Engineer: The surface this nanobody covers belongs to a helix-turn-helix transcriptional regulator from Desulfovibrio. Here are the sequences.

Target: MQEKDSLNWAMASVIYEARKAAGLTQVELADFSGLSKPYVSGLERGNINASVFALVRVAEVLKVSPAELMARVEREIAKGPAKPQKETGRPKG

Starting nanobody: EVQLQASGGGLVQAGGSLRLSCAASGSTSSIVSMAWYRQSPGKERELVAKSYLGYTFLADSVKGRFTISNDAAKNTVDLQMNSLKPEDTAVYYCNAQVRRSSYPTAGTYDVWGQGTQVTVSS

This is the structural model for those sequences.
Amino acid sequence: MQEKDSLNWAMASVIYEARKAAGLTQVELADFSGLSKPYVSGLERGNINASVFALVRVAEVLKVSPAELMARVEREIAKGPAKPQKETGRPKG
Amino acid sequence: EVQLQASGGGLVQAGGSLRLSCAASGSTSSIVSMAWYRQSPGKERELVAKSYLGYTFLADSVKGRFTISNDAAKNTVDLQMNSLKPEDTAVYYCNAQVRRSSYPTAGTYDVWGQGTQVTVSS
Repeated sequence: MQEKDSLNWAMASVIYEARKAAGLTQVELADFSGLSKPYVSGLERGNINASVFALVRVAEVLKVSPAELMARVEREIAKGPAKPQKETGRPKG
Repeated sequence: EVQLQASGGGLVQAGGSLRLSCAASGSTSSIVSMAWYRQSPGKERELVAKSYLGYTFLADSVKGRFTISNDAAKNTVDLQMNSLKPEDTAVYYCNAQVRRSSYPTAGTYDVWGQGTQVTVSS
């Protein structure tokens, strides 16, 4: 696993969890933040080096400060390399 | 807990209008979004419109014809449906997404209202 992949996986995990906590789909998050759906999808797959501006837009929609998002990313990195975020959090009604 | 009561469905001619209303009761301060979905026979339920913390989303198929609005004082979300078409015929469901706890990472769960039939005749 490349070290760049470690950062991208941490960002992906944090954004995915924050989006799920807000109850938004990737399409909705993209629409509200002014980002494209492929961009949001790529962020959550760990395939994109997120720009600062994209992070700020995402944070605004999710009602989490950019500082708090980055704190969560730092905590994820501290856990060490992680396997891909599961889609199945099992939130069946 | 949050409970939802939907109303306002019915039968209308093509080109007509209907207004659906959904009232939330219970722990309404925990609601982060309210939305309208619809389901036609043999098809999956699809999102029509969502109101999320001052943001609104409309499905492409209803943009320009439907609007969604909320009234925080009454804890209601309304779907104004104009220029109705036969393909809008479906059961419409109100949905709320509710925070599981005060912890931001705890996520949400869905609450569903009873469906209300909308039938658009040609």

What does that surface look like?

Analyst: On the target, a helix ending in K20, A21 and A22 turns through G23 and L24 into a helix bearing V27, E28, D31 and F32. Nearby, another helix ends with E60, V61 and L62, followed by K63 in a loop. Numbering is sequential along each chain, with no antibody scheme. Every structure and binding change here is a computed prediction, and none is measured.

Engineer: The first design combines G107->E and T108->V in the binder's CDR3. How does it compare with the start?

Analyst: The pair is predicted to stabilize the complex greatly, and this design becomes the incumbent. G107 only grazes the target's K20 and A21, and E107 makes no consistent contact. V108, like the threonine, brushes the target's K20, A21 and G23, though it loses A22. Elsewhere, the binder's R99 gains a hydrogen bond to the target's A21 backbone. The loop may sit better, but this design cannot divide the credit between the mutations.

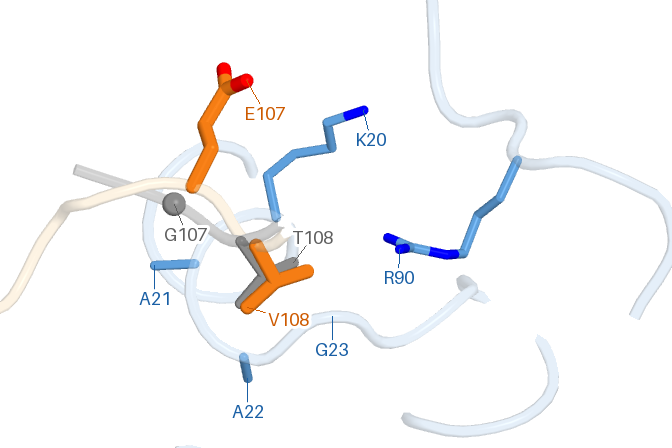
G107->E and T108->V near the target's K20, A21, A22 and G23, with old side chains gray, new ones orange and target residues blue. Here and below, any dashes link polar atoms that lie close in one sampled model; the text follows the consensus of the predictions, so the two can differ.

Engineer: What does Y52->F do in CDR2?

Analyst: It is predicted to be very harmful. Y52 lies against the target's A22, L24, F32 and V61 and hydrogen-bonds to the V61 backbone. With phenylalanine, no reliable binding pose emerges. Only the hydroxyl is removed, which suggests that this hydrogen bond anchors the ring in its nonpolar patch.

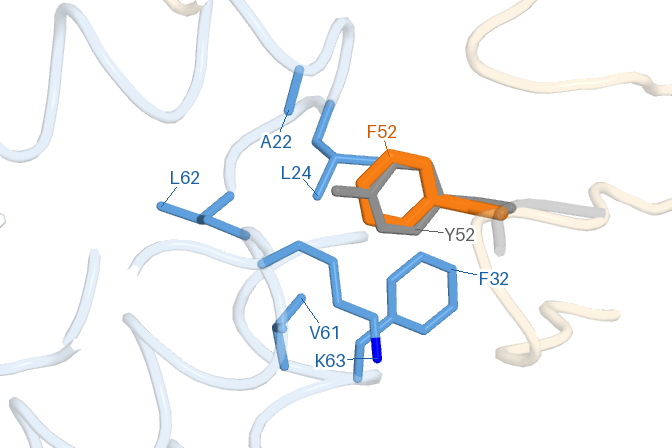
Y52->F with the target's A22, L24, F32 and V61.

Engineer: And Y52->E together with F57->W?

Analyst: That combination is predicted to destabilize the complex severely, and the binder's placement becomes uncertain. Glutamate brings a charge to the nonpolar patch Y52 covers. F57, also in CDR2, rests along the target's V27, E28, D31 and F32, where tryptophan would need more room. Either mutation could contribute.

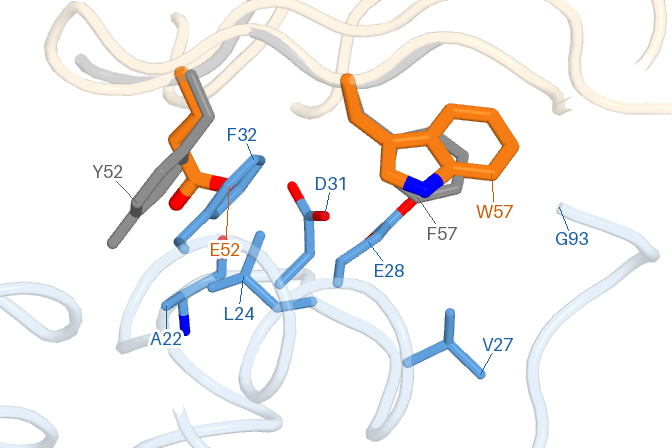
Y52->E and F57->W, overlaid on the earlier pose, with the target's A22, L24, V27, E28, D31 and F32.

Engineer: How does Y52->I fare?

Analyst: It too is predicted to be very harmful, with no dependable pose. Isoleucine is nonpolar like the target's L24 and V61, but it lacks the tyrosine's reach and hydroxyl. Hydrophobicity alone appears insufficient.

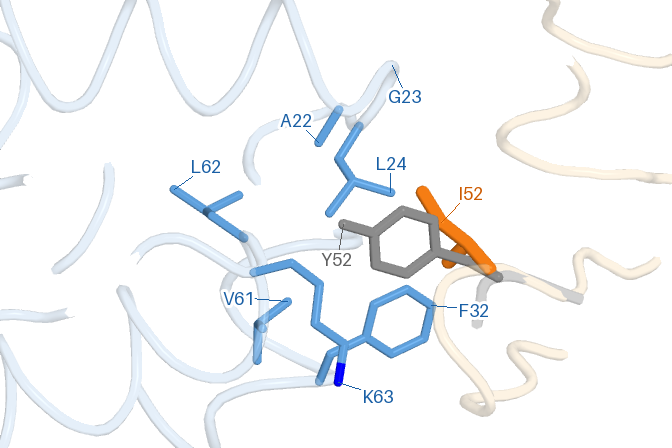
Y52->I, overlaid on the earlier pose, with the target's A22, L24, F32 and V61.

Engineer: What about T56->S, also in CDR2?

Analyst: This one is predicted to be harmless, about level with the incumbent, which stays. Threonine and serine both just skim the target's D31 and F32, so the lost methyl group probably does little for the interface.

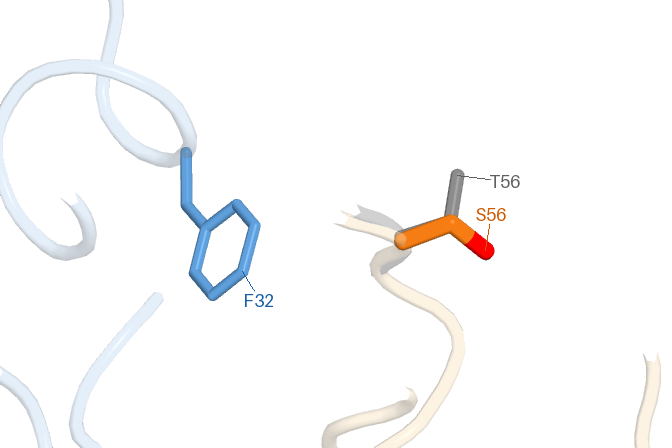
T56->S beside the target's F32.

Engineer: What happens with L53->Y in the same loop?

Analyst: The mutation is predicted to stabilize the complex, and it is carried forward. Leucine and tyrosine both lean on the target's K63, so the partner is unchanged. A flat ring may cover the lysine's hydrocarbon stem better, or interact favorably with its positive charge.

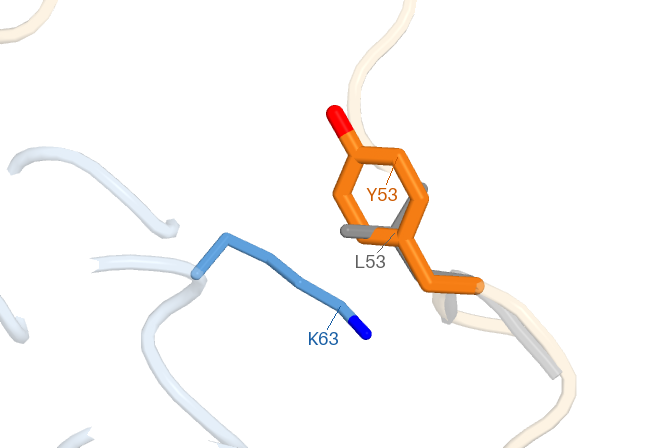
L53->Y beside the target's K63.

Engineer: Suppose V108->T restores the original residue in CDR3.

Analyst: Going back is predicted to be harmful, so valine stays. Both residues lightly touch the target's A21 and G23, and the binder's framework residue L47 gains contact with the target's E28. Those contacts don't explain the loss. Still, the comparison isolates a preference for valine over its polar look-alike, suggesting that T108->V contributes to the earlier paired gain.

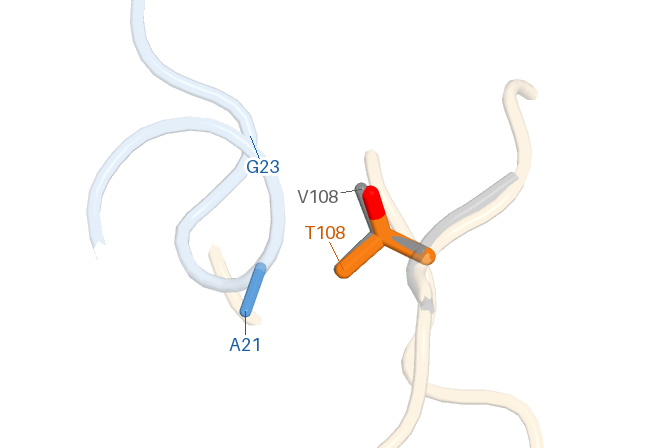
V108->T near the target's A21 and G23, with the old binder overlaid on the new pose.

Engineer: What is the prediction for Y52->R?

Analyst: Arginine is predicted to destabilize the complex heavily, leaving no trustworthy pose. It is long and can donate hydrogen bonds, but a flexible, charged side chain is probably a poor substitute for a ring among the target's A22, L24, F32 and V61.

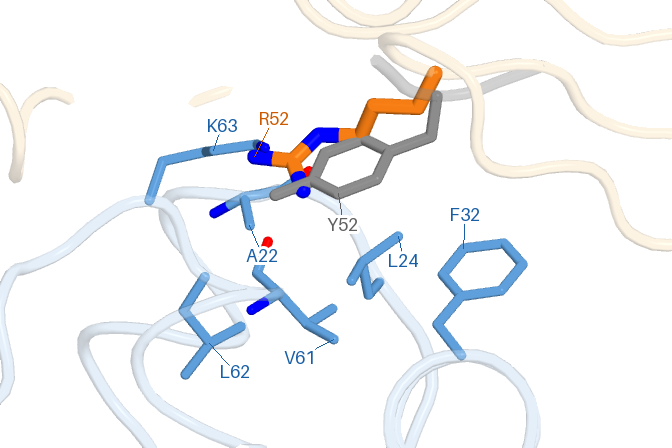
Y52->R, overlaid on the earlier pose, with the target's A22, L24, F32 and V61.

Engineer: And G54->E in CDR2?

Analyst: That is predicted to be helpful, and the design becomes the incumbent. Glycine has no lasting contact with the target, whereas glutamate forms a salt bridge to its K63, the lysine the binder's Y53 already lies against. The binder's R99 loses its hydrogen bond to the target's A21 backbone, but the new charge pair apparently outweighs that.

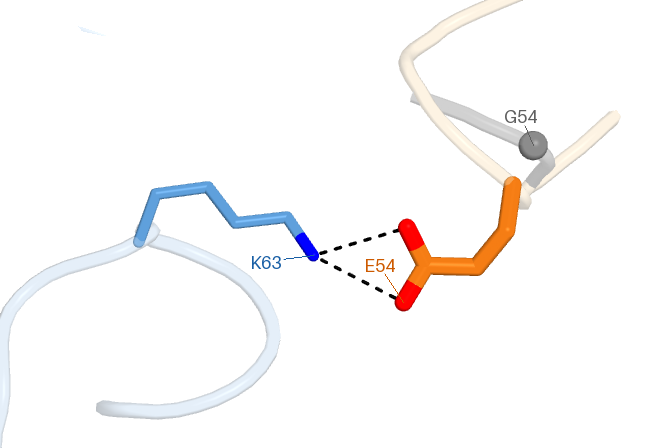
G54->E beside the target's K63.

Engineer: How does K50->I compare, at the start of CDR2?

Analyst: It is predicted to be very harmful. In the incumbent, K50 lies against the target's E28, forms a salt bridge with it and hydrogen-bonds to the target's G23 backbone. Isoleucine can make neither polar interaction, which plausibly explains why the design has no convincing pose.

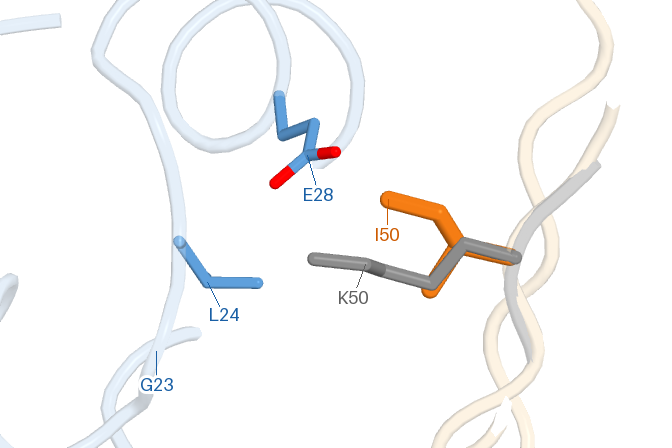
K50->I, overlaid on the earlier pose, with the target's G23, L24 and E28.

Engineer: What does Y55->V do in that loop?

Analyst: Valine is predicted to destabilize the complex sharply, and the binding arrangement becomes uncertain. Y55 rests on the target's F32 and V61, which belong to different helices. A short, branched side chain probably cannot span them.

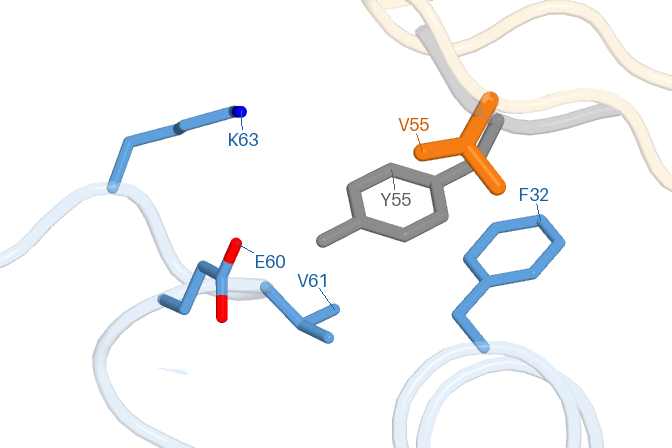
Y55->V with the target's F32, E60, V61 and K63.

Engineer: Take Y52->E with Q97->H, the latter in CDR3.

Analyst: Together they are predicted to be very harmful, and no reliable pose remains. Q97 touches the target's G23 and hydrogen-bonds to its backbone, a geometry histidine may not reproduce. But losing Y52's ring and hydroxyl could account for the whole result, so histidine's own effect is unknown.

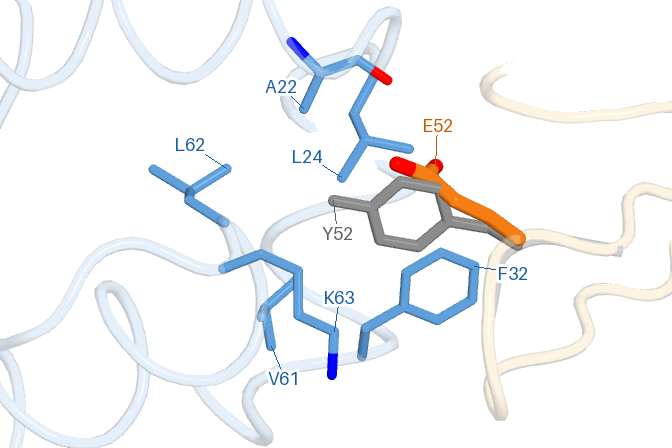
Y52->E, overlaid on the earlier pose, with the target's A22, L24, F32 and V61.

Engineer: What about Y53->P?

Analyst: Proline is predicted to destabilize the complex badly, with no credible pose. It removes the ring lying on the target's K63 and restricts the binder's backbone. That could distort the CDR2 turn and displace the neighboring Y52, E54 and Y55.

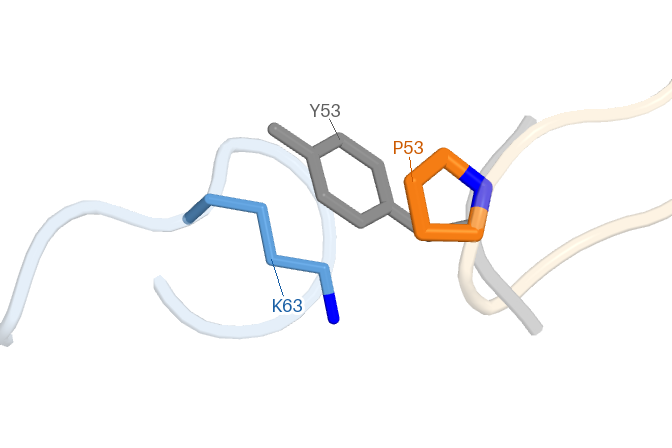
Y53->P, overlaid on the earlier pose, beside the target's K63.

Engineer: How do F57->L in CDR2 and P104->F in CDR3 fare together?

Analyst: They are predicted to be harmful, so neither is kept. Leucine retains the target's D31 and F32 but loses V27 and E28. P104 grazes the target's A21 and R72, while phenylalanine there finds no regular partner. The binder's V108 settles closer against the target's G23. Reduced coverage by position 57 is a plausible cause, though the mutations aren't separated.

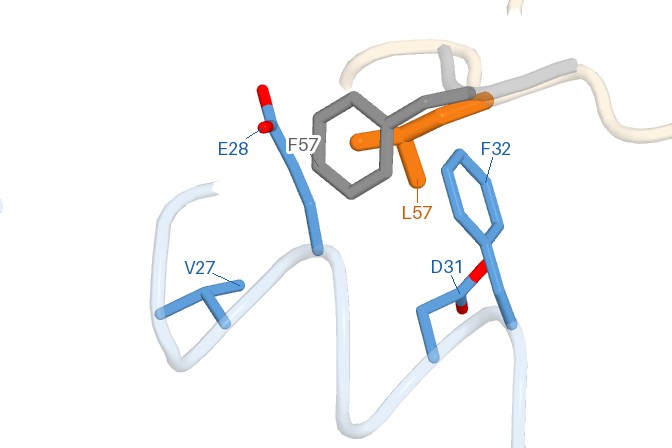
F57->L with the target's V27, E28, D31 and F32.

Engineer: And Y52->A with Y55->F?

Analyst: This design is predicted to destabilize the complex severely, and its pose is unresolved. Alanine gives up most of Y52's packing surface and the hydroxyl near the target's V61. Phenylalanine keeps a ring that could meet the target's F32 and V61, but with position 52 also changed, we cannot tell whether Y55 needs its hydroxyl.

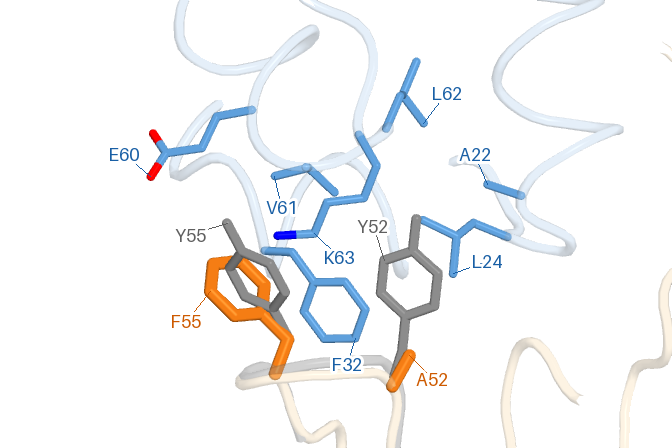
Y52->A and Y55->F, overlaid on the earlier pose, with the target's A22, L24, F32 and V61.

Engineer: What happens with Y52->P?

Analyst: It is predicted to be very harmful, again without a dependable pose. Proline's small ring is unlikely to cover the target's nonpolar patch, and it offers no hydrogen bond to the V61 backbone. It may also strain CDR2.

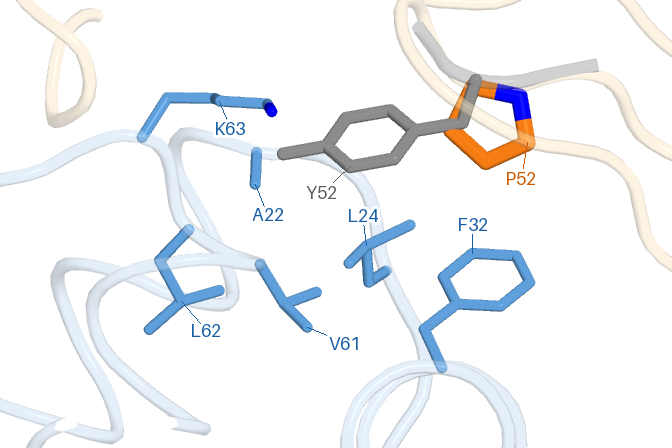
Y52->P, overlaid on the earlier pose, with the target's A22, L24, F32 and V61.

Engineer: How about Y55->G?

Analyst: Glycine is predicted to destabilize the complex greatly, and the binder has no well-defined placement. No side chain remains to cover the target's F32 and V61, and the loop probably becomes more flexible too.

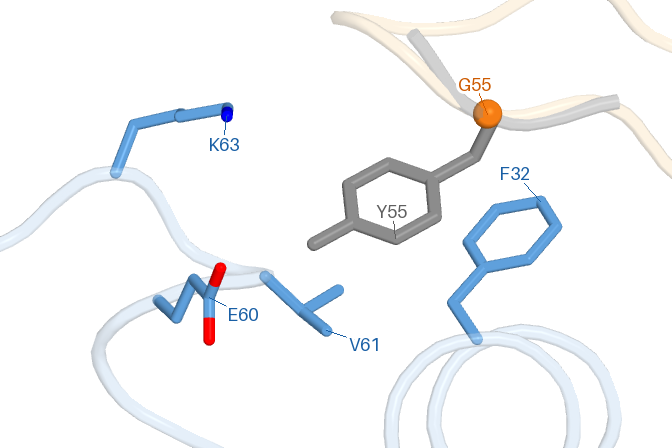
Y55->G, overlaid on the earlier pose, with the target's F32, E60, V61 and K63.

Engineer: What does T56->S do now that Y53 and E54 are present?

Analyst: It is again predicted to be harmless, with no real gain, so threonine stays. Either residue makes only glancing contact with the target's D31 and F32, consistent with a peripheral position.

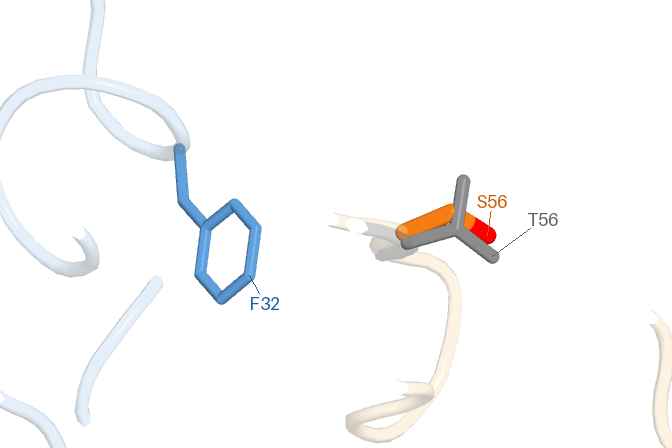
T56->S next to the target's F32.

Engineer: And Y55->L?

Analyst: Leucine is predicted to be very harmful. It still meets the target's F32 but loses V61. The binder's L47 gains contact with the target's E28, and its R99 regains the hydrogen bond to the target's A21 backbone, yet these don't compensate. As with valine and glycine, the likely problem is losing a ring that spans both helices.

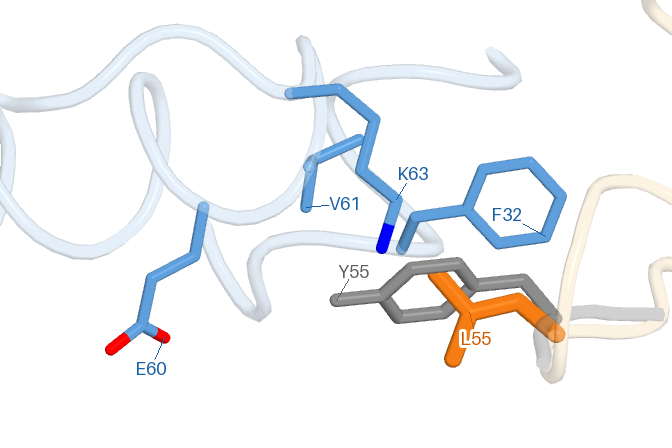
Y55->L with the target's F32, E60, V61 and K63.

Engineer: Which design is best overall?

Analyst: The one carrying L53->Y, G54->E, G107->E and T108->V. It is predicted to stabilize the complex far more than the starting nanobody does, and its modelled interface is confident. In that structure, the binder's E107 rests against the target's K20, and the binder's V32 in CDR1 meets the target's A22.

Final nanobody: EVQLQASGGGLVQAGGSLRLSCAASGSTSSIVSMAWYRQSPGKERELVAKSYYEYTFLADSVKGRFTISNDAAKNTVDLQMNSLKPEDTAVYYCNAQVRRSSYPTAEVYDVWGQGTQVTVSS

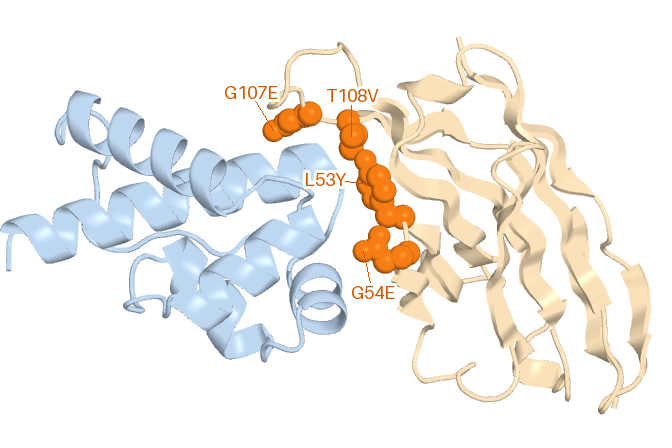
The whole final complex, with the target pale blue, the binder pale orange and side chains that differ from the start as orange spheres.

Engineer: So what does this target want from a binder?

Analyst: The predictions favor an interface carried by CDR2. Binder position 52 wants tyrosine, with its ring on the target's A22, L24, F32 and V61 and its hydroxyl available to the V61 backbone. Position 55 favors a ring spanning the target's F32 and V61, and position 50 a lysine pairing with the target's E28. The target's K63 is best met by tyrosine at 53 and glutamate at 54.

In CDR3, valine is preferred to threonine at 108. E107, F57 and Q97 are reasonable to keep, although they change only in paired mutations, and position 56 accepts serine or threonine. The predictions argue against replacing Y52, even with phenylalanine, against glycine or aliphatic side chains at 55, against a nonpolar replacement for K50, and against proline at 52 or 53.